# Editing a minibinder against a MerR family regulator

The target is a MerR family transcriptional regulator from Actinomycetota, possibly a single domain of it: MKVTKGKRENPGMNPEGVNPEGTRKGFRKPKDEPLYVISVAARLADVHPQTLRIYERKGLLNPARVRNRRRYSEADIEQCRLIQELTQDMGINLAGVKMILDLQRSLEAMRRRVRALEEELEETRREMEERVRQVRESFRNDIVPVPRGELMLPRQANPFRSQTGFGVSPFPYPGNSPRSRS

The starting design is a 65-residue minibinder: PPPEPDPELERELRAALEEFFTPENVADLLEGYRAGDWEEDELRWYRNADDATRRRYARKLRRLA

Predicted complex (target, then binder):
């Protein structure tokens, strides 16, 4: 277990978590907003205040610091209750709880990545279908019969023409995929 | 700003914490106490809670810490 005393002042920049005006439903606060001093959080979680410090030292909680003092959010209190449930109801020691929570975070991160990749794949598939439809419509418009003297030149007979705006490399996934905005 | 550490209180805290927490946790908690990292409301809680209340809360963690 790594001791991190005061050196980690961190994610100070949480634009929505610390912005009460960003709360959509008016006056409800986000669960991540740091609200409670340690003695209040301990009462709400029904633990000794020093238990909260031990959980932090073991990496099970990471409360924010506001004006140089620990402040616990409702999410922190819910996490503490979960730790209590795992320890008391299932008899898991804190090292095991930390491994469980770390695995849960990793699993959720991987699930988010899978969902993001699936969405990106579906978006790419839809874009390819749309491009194919546009090309087919382009050929229909070019095929419109024209009077003999007015025949337009049009046809790029060579599909190899590097006019492809799509993934200029056929495969594999190119590093030049312009995913500029979303 | 926190008051200066009280050596008598620190000794009492060590004895109470050692009953319920591992030596490594106790050392870290007391280092924070000496550095003024403990907040005043938790010191007041400790001084005002009776012994049964302190033990009940500490015992919730003891066998698992």
């Amino acid at each position: 277990m790594k001791v991190t005393k005061g050196k980690r002042e961190n994610p100070g920049m949480n634009p929505e978590g610390v912005n009460p005006e960003g709360t959509r439903k008016g006056f409800r606060k986000p669960k991540d907003e740091p609200l409670y001093v340690i003695s209040v959080a301990a009462r709400l979680a029904d633990v000794h205040p020093q238990t909260l410090r031990i959980y932090e030292r073991k990496g099970l909680l990471n409360p924010a610091r506001v004006r140089n003092r620990r402040r616990y959010s409702e999410a922190d209190i819910e996490q503490c209750r979960l730790i209590q449930e795992l320890t008391q109801d299932m008899g898991i020691n804190l090292a095991g709880v930390k491994m469980i929570l770390d695995l849960q975070r990793s699993l959720e991160a991987m699930r988010r990545r899978v969902r993001a990749l699936e969405e990106e794949l579906e978006e790419t598939r839809r874009e390819m279908e749309e491009r194919v439809r546009q090309v087919r419509e382009s050929f229909r418009n070019d095929i419109v019969p024209v009077p003999r003297g007015e025949l337009m030149l049009p046809r790029q007979a060579n599909p190899f023409r590097s006019q492809t705006g799509f993934g200029v490399s056929p495969f594999p996934y190119p590093g030049n995929s312009p995913r500029s905005r979303s | 700003p926190p008051p200066e550490p009280d050596p008598e209180l620190e000794r009492e805290l060590r004895a109470a914490l050692e009953e319920f927490f591992t030596p490594e946790n106790v050392a870290d908690l007391l280092e924070g106490y000496r550095a003024g990292d403990w907040e005043e409301d938790e010191l007041r809680w400790y001084r005002n809670a009776d012994d049964a209340t302190r033990r009940r809360y500490a015992r919730k963690l003891r066998r698992l810490a």

The site on the target is mostly helical. It includes the stretch from Val37 to Arg57, strand residues Arg65, Arg69 and Arg70, and helix residues Gln84, Thr87, Gln88 and Leu94.

All structures and outcomes here come from computational predictions assessed at the interface, not from measurements. Each design is compared with its parent, the best design so far. The first parent is the starting design, which has no reliable bound pose.

## Design 1: tyrosine 57 to tryptophan

Changing tyrosine 57 to tryptophan in helix 4 leaves predicted affinity about the same. The larger ring rests against target Val47 and His48, but this brings no clear gain, and the edit is dropped.

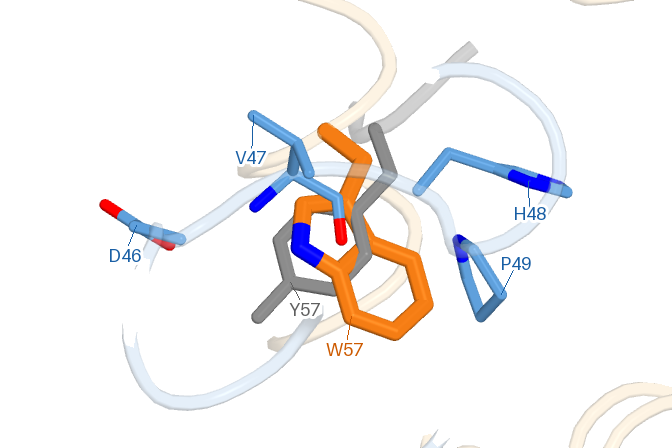
Tyrosine 57 to tryptophan near target Asp46, Val47, His48 and Pro49, with the old side chain gray, the new one orange and target residues blue. Dashes in these pictures mark polar contacts in a single prediction; the discussion ignores those that don't recur across predictions.

## Design 2: alanine 65 to valine

With alanine 65 changed to valine at the binder's C-terminus, the modelled interaction is essentially unchanged. Valine finds no consistent contact with the target, and the parent stays.

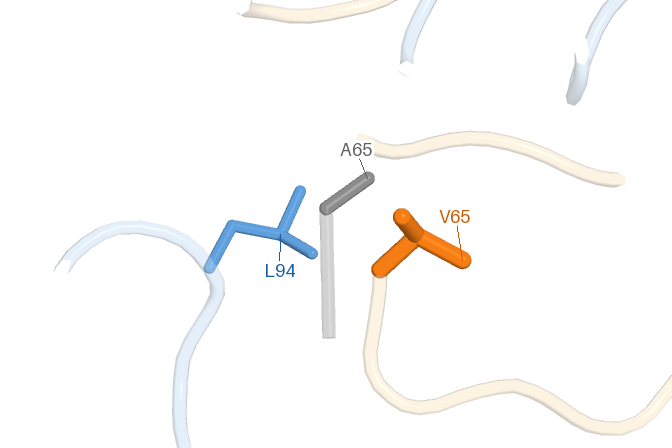
Alanine 65 to valine near target Leu94.

## Design 3: aspartate 28 to glutamate, leucine 61 to alanine, arginine 63 to isoleucine

Changing aspartate 28 to glutamate, leucine 61 to alanine and arginine 63 to isoleucine gives a better predicted binder, now with a defined pose. In helix 2, Glu28 forms a salt bridge with target Arg57. In helix 4, Ala61 only grazes target Thr51, while Ile63 lies against target Thr87 and Gln88.

Longer acidic reach, less crowding or one less positive charge could each help, but their effects cannot be separated. This design becomes the parent.

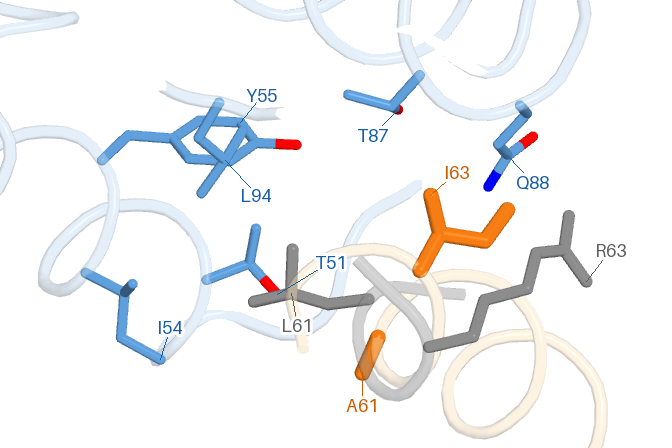
Arginine 63 to isoleucine and leucine 61 to alanine, with target Thr51, Thr87, Gln88 and Leu94.

## Design 4: aspartate 41 to leucine

Predicted affinity falls sharply when aspartate 41 goes to leucine in helix 3. The parent's aspartate hydrogen bonds to target Ser39, including its backbone. Leucine's side chain cannot do this, which may explain why no reliable pose remains. The edit is discarded.

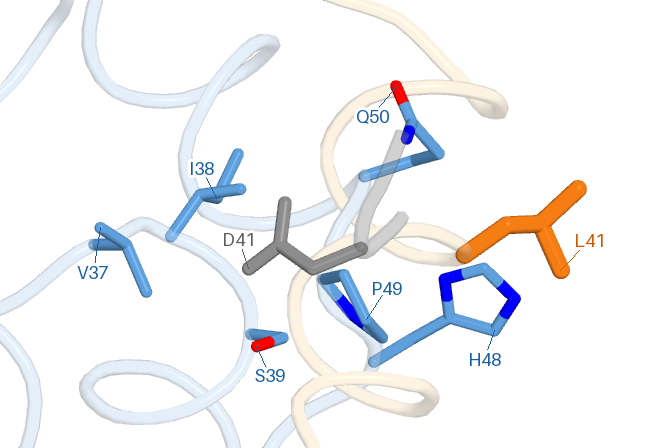
Aspartate 41 to leucine, overlaid on the parent's pose near target Ile38 and Ser39.

## Design 5: phenylalanine 21 to methionine, aspartate 41 to serine, tyrosine 57 to glycine

Changing phenylalanine 21 to methionine, aspartate 41 to serine and tyrosine 57 to glycine makes a far poorer predicted binder. In the parent, loop residue Phe21 contacts target His48, Gln50 and Ile54, Asp41 bonds to target Ser39, and Tyr57 covers target Asp46 through His48.

The variant has no dependable pose. Losing both rings and shortening the polar side chain could all contribute, and none of the edits is kept.

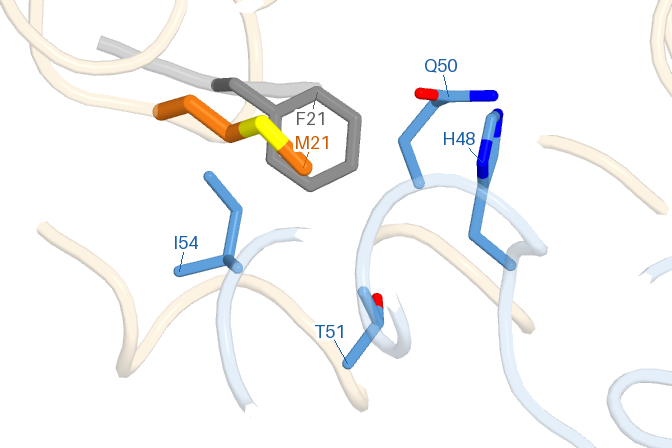
Phenylalanine 21 to methionine, with target His48, Gln50, Thr51 and Ile54.

## Design 6: glutamate 39 to proline

The modelled interaction gets weaker with glutamate 39 to proline, in the loop before helix 3. The glutamate lies against target Arg69 and hydrogen bonds to the backbone of target Arg70. Proline removes an acid beside these arginines and restricts the loop, either of which might explain why the pose becomes uncertain. Glu39 stays.

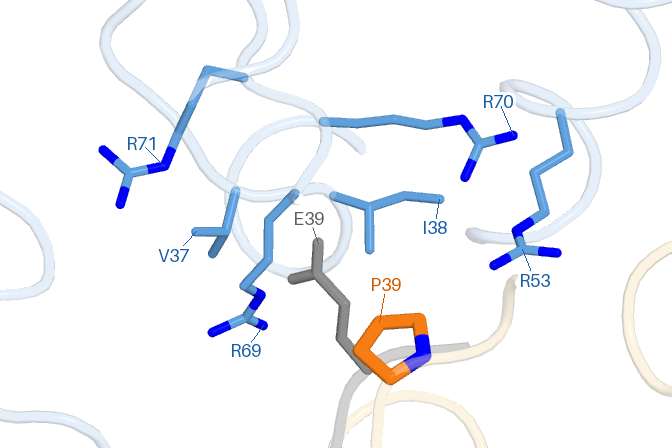
Glutamate 39 to proline near target Arg53, Arg69 and Arg70.

## Design 7: tyrosine 57 to tryptophan

On the current parent, tyrosine 57 to tryptophan raises predicted affinity. The new ring gives up tyrosine's contact with target Asp46, keeps target Val47 and His48, and hydrogen bonds to the Val47 backbone. Binder Glu42 gains a hydrogen bond to target Gln50, and binder Lys60 now touches target Gln84. Binder Asp41 loses its bond to the target Ser39 backbone, and binder Tyr46 leaves target His48.

This edit made no difference in design 1, so its value seems to depend on the rest of the binder. It is carried forward.

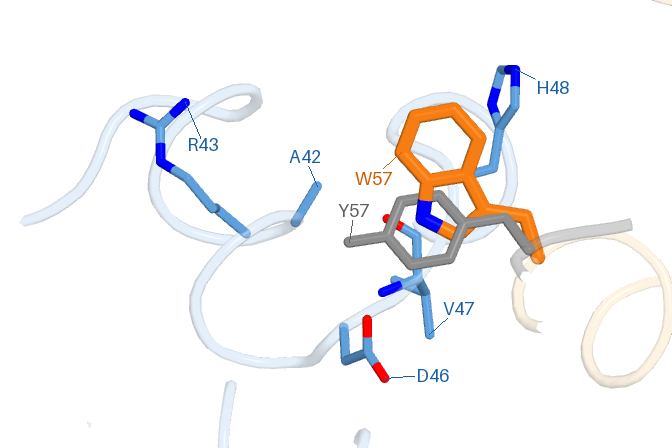
Tyrosine 57 to tryptophan beside target Asp46, Val47 and His48.

## Design 8: phenylalanine 21 to isoleucine

Changing phenylalanine 21 to isoleucine makes the modelled interaction much weaker. The parent's ring sits against target His48, Gln50, Thr51 and Ile54, whereas the variant has no reliable pose. Isoleucine is also hydrophobic, so the ring's size and flat shape probably matter, which would fit the methionine in design 5 too. Phe21 is retained.

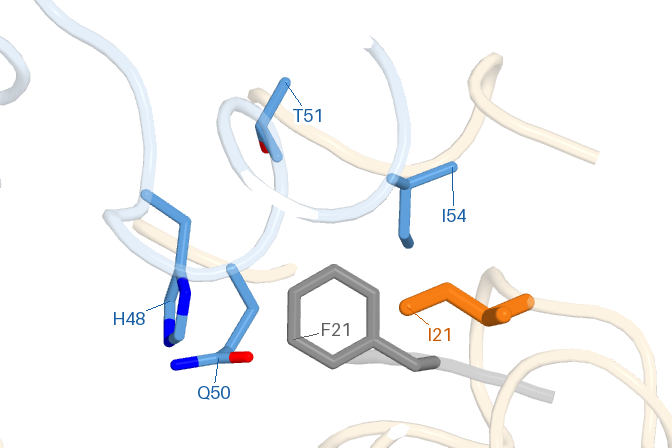
Phenylalanine 21 to isoleucine, with target His48, Gln50, Thr51 and Ile54.

## Design 9: leucine 29 to methionine, lysine 60 to arginine, alanine 61 to tyrosine

Predicted affinity falls a long way with leucine 29 to methionine, lysine 60 to arginine and alanine 61 to tyrosine. In helix 2, Met29 keeps target Gln50 and Ile54 but loses Arg53. In helix 4, Arg60 makes no lasting contact, where lysine had a salt bridge and backbone hydrogen bond to target Asp46 and touched Gln84.

Tyr61 lies against target Val47 and His48, while binder Leu17 loses target Gln50 and binder Leu64 loses target Ile54. The bulky ring may displace its neighbours, but no edit can be singled out. The parent stands.

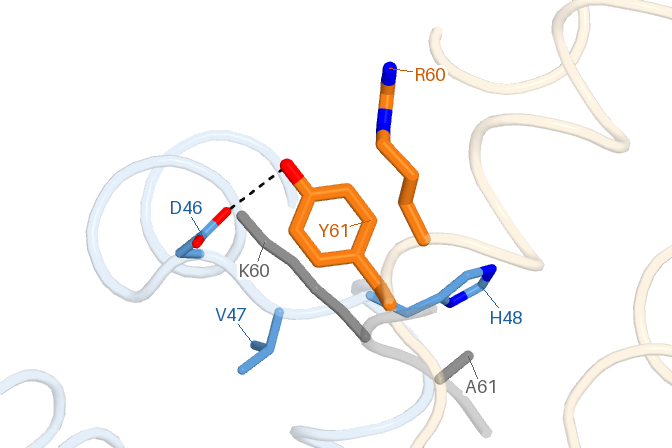
Lysine 60 to arginine and alanine 61 to tyrosine near target Asp46, Val47 and His48, with the parent overlaid on the new pose.

## Design 10: leucine 64 to aspartate

With leucine 64 changed to aspartate, just past helix 4, the design is a poorer predicted binder. Leucine nestles among target Thr51, Ile54, Tyr55 and Leu94. Aspartate still touches Tyr55 and hydrogen bonds to it and to target Gln84 and Thr87. Binder Trp57 gains target Pro49, and binder Lys60 loses target Gln84.

The new bonds apparently do not repay the lost nonpolar contact and the cost of stripping water from a charge. Leu64 stays.

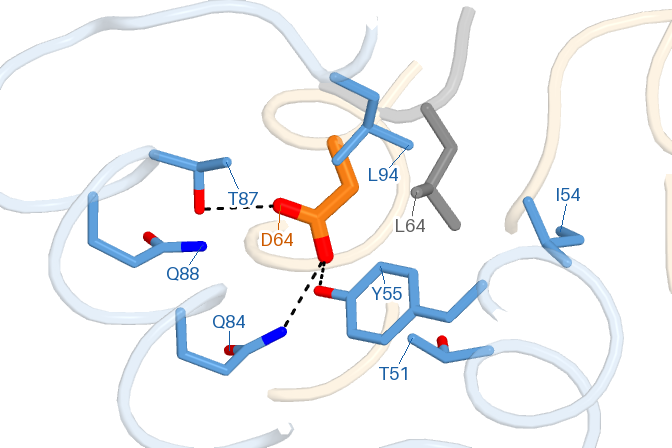
Leucine 64 to aspartate among target Thr51, Ile54, Tyr55, Gln84, Thr87 and Leu94.

## Design 11: leucine 43 to valine

The modelled interaction gets stronger with leucine 43 to valine in helix 3. Neither side chain consistently touches the target, so the contacts do not explain the gain. This design becomes the parent.

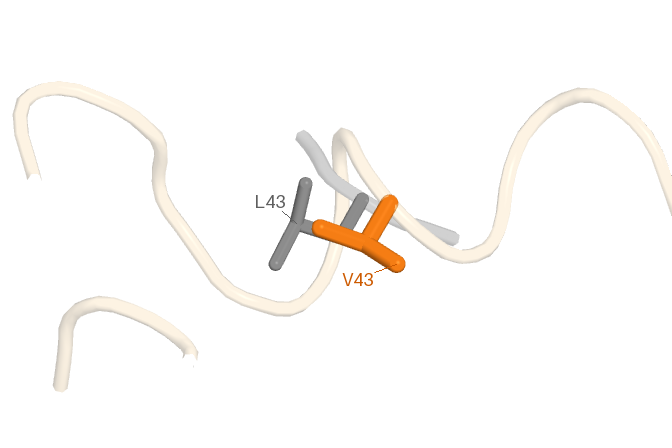
Leucine 43 to valine, with no target residue close enough to draw.

## Design 12: leucine 17 to threonine, tryptophan 38 to threonine, arginine 59 to asparagine

Changing leucine 17 to threonine, tryptophan 38 to threonine and arginine 59 to asparagine weakens the modelled interaction greatly. In helix 1, Thr17 loses leucine's contact with target Gln50. Loop residue Thr38 only brushes target Arg53, where tryptophan covered both Arg53 and Gln50. In helix 4, Asn59 makes a backbone hydrogen bond to target Gln88, which arginine scarcely reached.

Binder Glu42 and Tyr46 gain target Pro49, but binder Phe21 loses target Thr51 and binder Leu29 loses target Arg53 and Ile54. Reduced packing around target Gln50 and Arg53 is a plausible cause, though the edits are not tested singly. All are dropped.

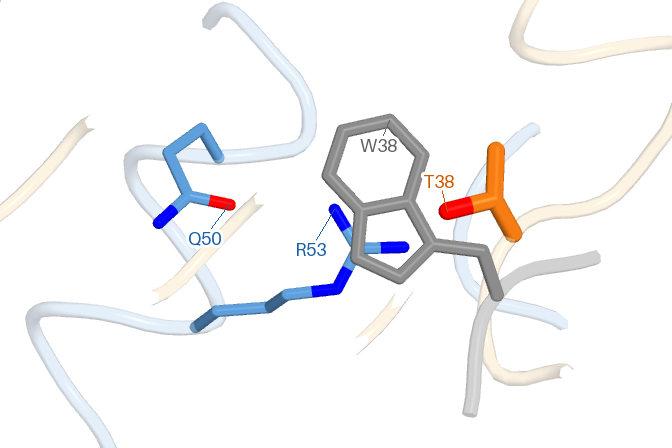
Tryptophan 38 to threonine beside target Gln50 and Arg53.

## Design 13: glycine 32 to glutamate, tyrosine 46 to isoleucine, isoleucine 63 to tyrosine

Predicted affinity rises with glycine 32 to glutamate, tyrosine 46 to isoleucine and isoleucine 63 to tyrosine. Neither Gly32 in helix 2 nor Tyr46 in helix 3 had a stable contact. Now Glu32 forms salt bridges with target Arg53 and Arg57, and Ile46 fits against target His48, Pro49 and Gln50. Tyr63 keeps target Thr87 and trades Leu94 for Gln88.

Binder Asp37 gains a salt bridge to target Arg65, binder Trp45 reaches target Ala42, and binder Lys60 swaps packing for a hydrogen bond at target Gln84. Binder Phe21 loses target Thr51. Better charge pairing and closer packing may both contribute, and the edits go forward together.

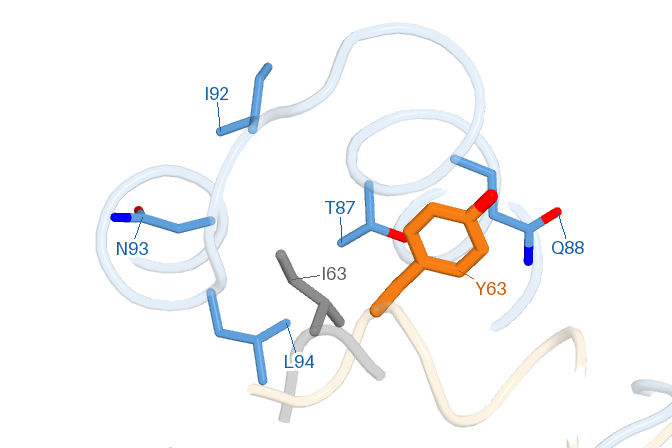
Isoleucine 63 to tyrosine near target Thr87, Gln88 and Leu94.

## Design 14: glutamate 31 to alanine

Glutamate 31 to alanine, in helix 2, makes little difference to predicted affinity. Neither residue has a persistent contact with the target, which suggests this acid is dispensable at the interface. The parent is unchanged.

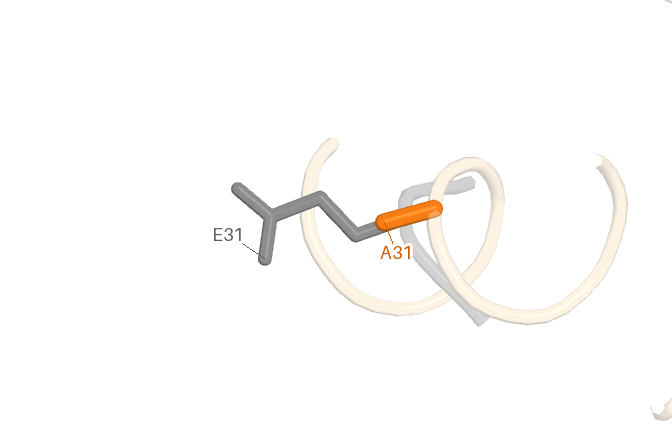
Glutamate 31 to alanine, with no target residue near enough to show.

## Design 15: asparagine 25 to aspartate, tryptophan 45 to tyrosine, alanine 65 to glutamine

The modelled interaction holds about level with asparagine 25 to aspartate, tryptophan 45 to tyrosine and alanine 65 to glutamine. In helix 2, Asp25 keeps target Ile54 and adds a salt bridge to target Arg57. In helix 3, Tyr45 retains target Arg43 and Pro49 but loses Ala42. Gln65 skims target Asn93 and Leu94, where alanine had no stable contact.

Binder Lys60 regains packing on target Gln84, while binder Leu29 loses target Ile54 and binder Asp37 loses its bridge to target Arg65. Gains and losses may cancel, and the edits are not adopted.

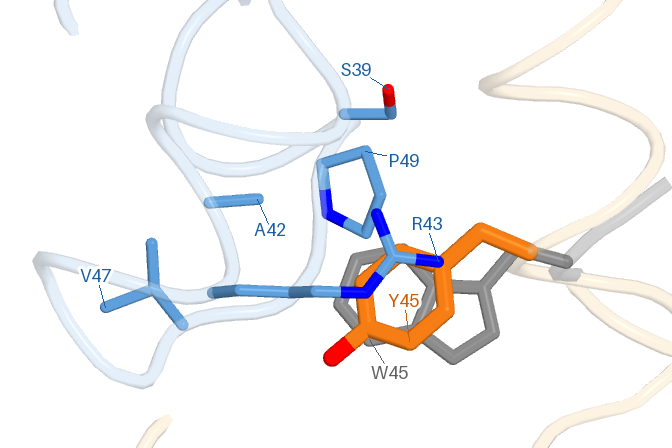
Tryptophan 45 to tyrosine near target Ala42, Arg43 and Pro49.

## The resulting binder

Design 13 is the best overall, a far better predicted binder than the start, with a confidently modelled interface. It carries Glu28, Glu32, Val43, Ile46, Trp57, Ala61 and Tyr63.

Its sequence is: PPPEPDPELERELRAALEEFFTPENVAELLEEYRAGDWEEDEVRWIRNADDATRRRWARKARYLA

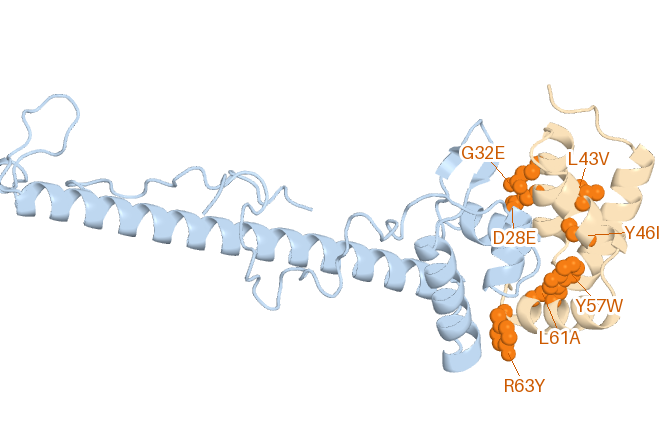
The final complex, with the target pale blue, the binder pale orange and side chains that differ from the start as orange spheres.

## What the predictions favor

The predictions favor broad nonpolar packing over target Val47 through Tyr55. On the binder, single edits support phenylalanine at 21, tryptophan at 57 and leucine at 64. Binder Leu17, Leu29, Trp38, Trp45 and Ile46 extend that surface, though their individual worth is untested.

Around it, the models favor complementary charges. Binder Glu28, Glu32, Asp37, Glu39 and Glu42 face target Arg53, Arg57, Arg65, Arg69 and Arg70, while binder Arg56 and Lys60 pair with target Asp46. The favored design also has a small residue at binder position 61, tyrosine at 63 against target Thr87 and Gln88, and an unexplained preference for valine at 43.

The predictions argue against replacing the ring at binder position 21, putting an acid at 64 or placing proline at 39. They also disfavor leucine at 41, although Asp41 is not among the final contacts. Extra hydrogen bonds or salt bridges do not reliably raise predicted affinity when existing packing is lost.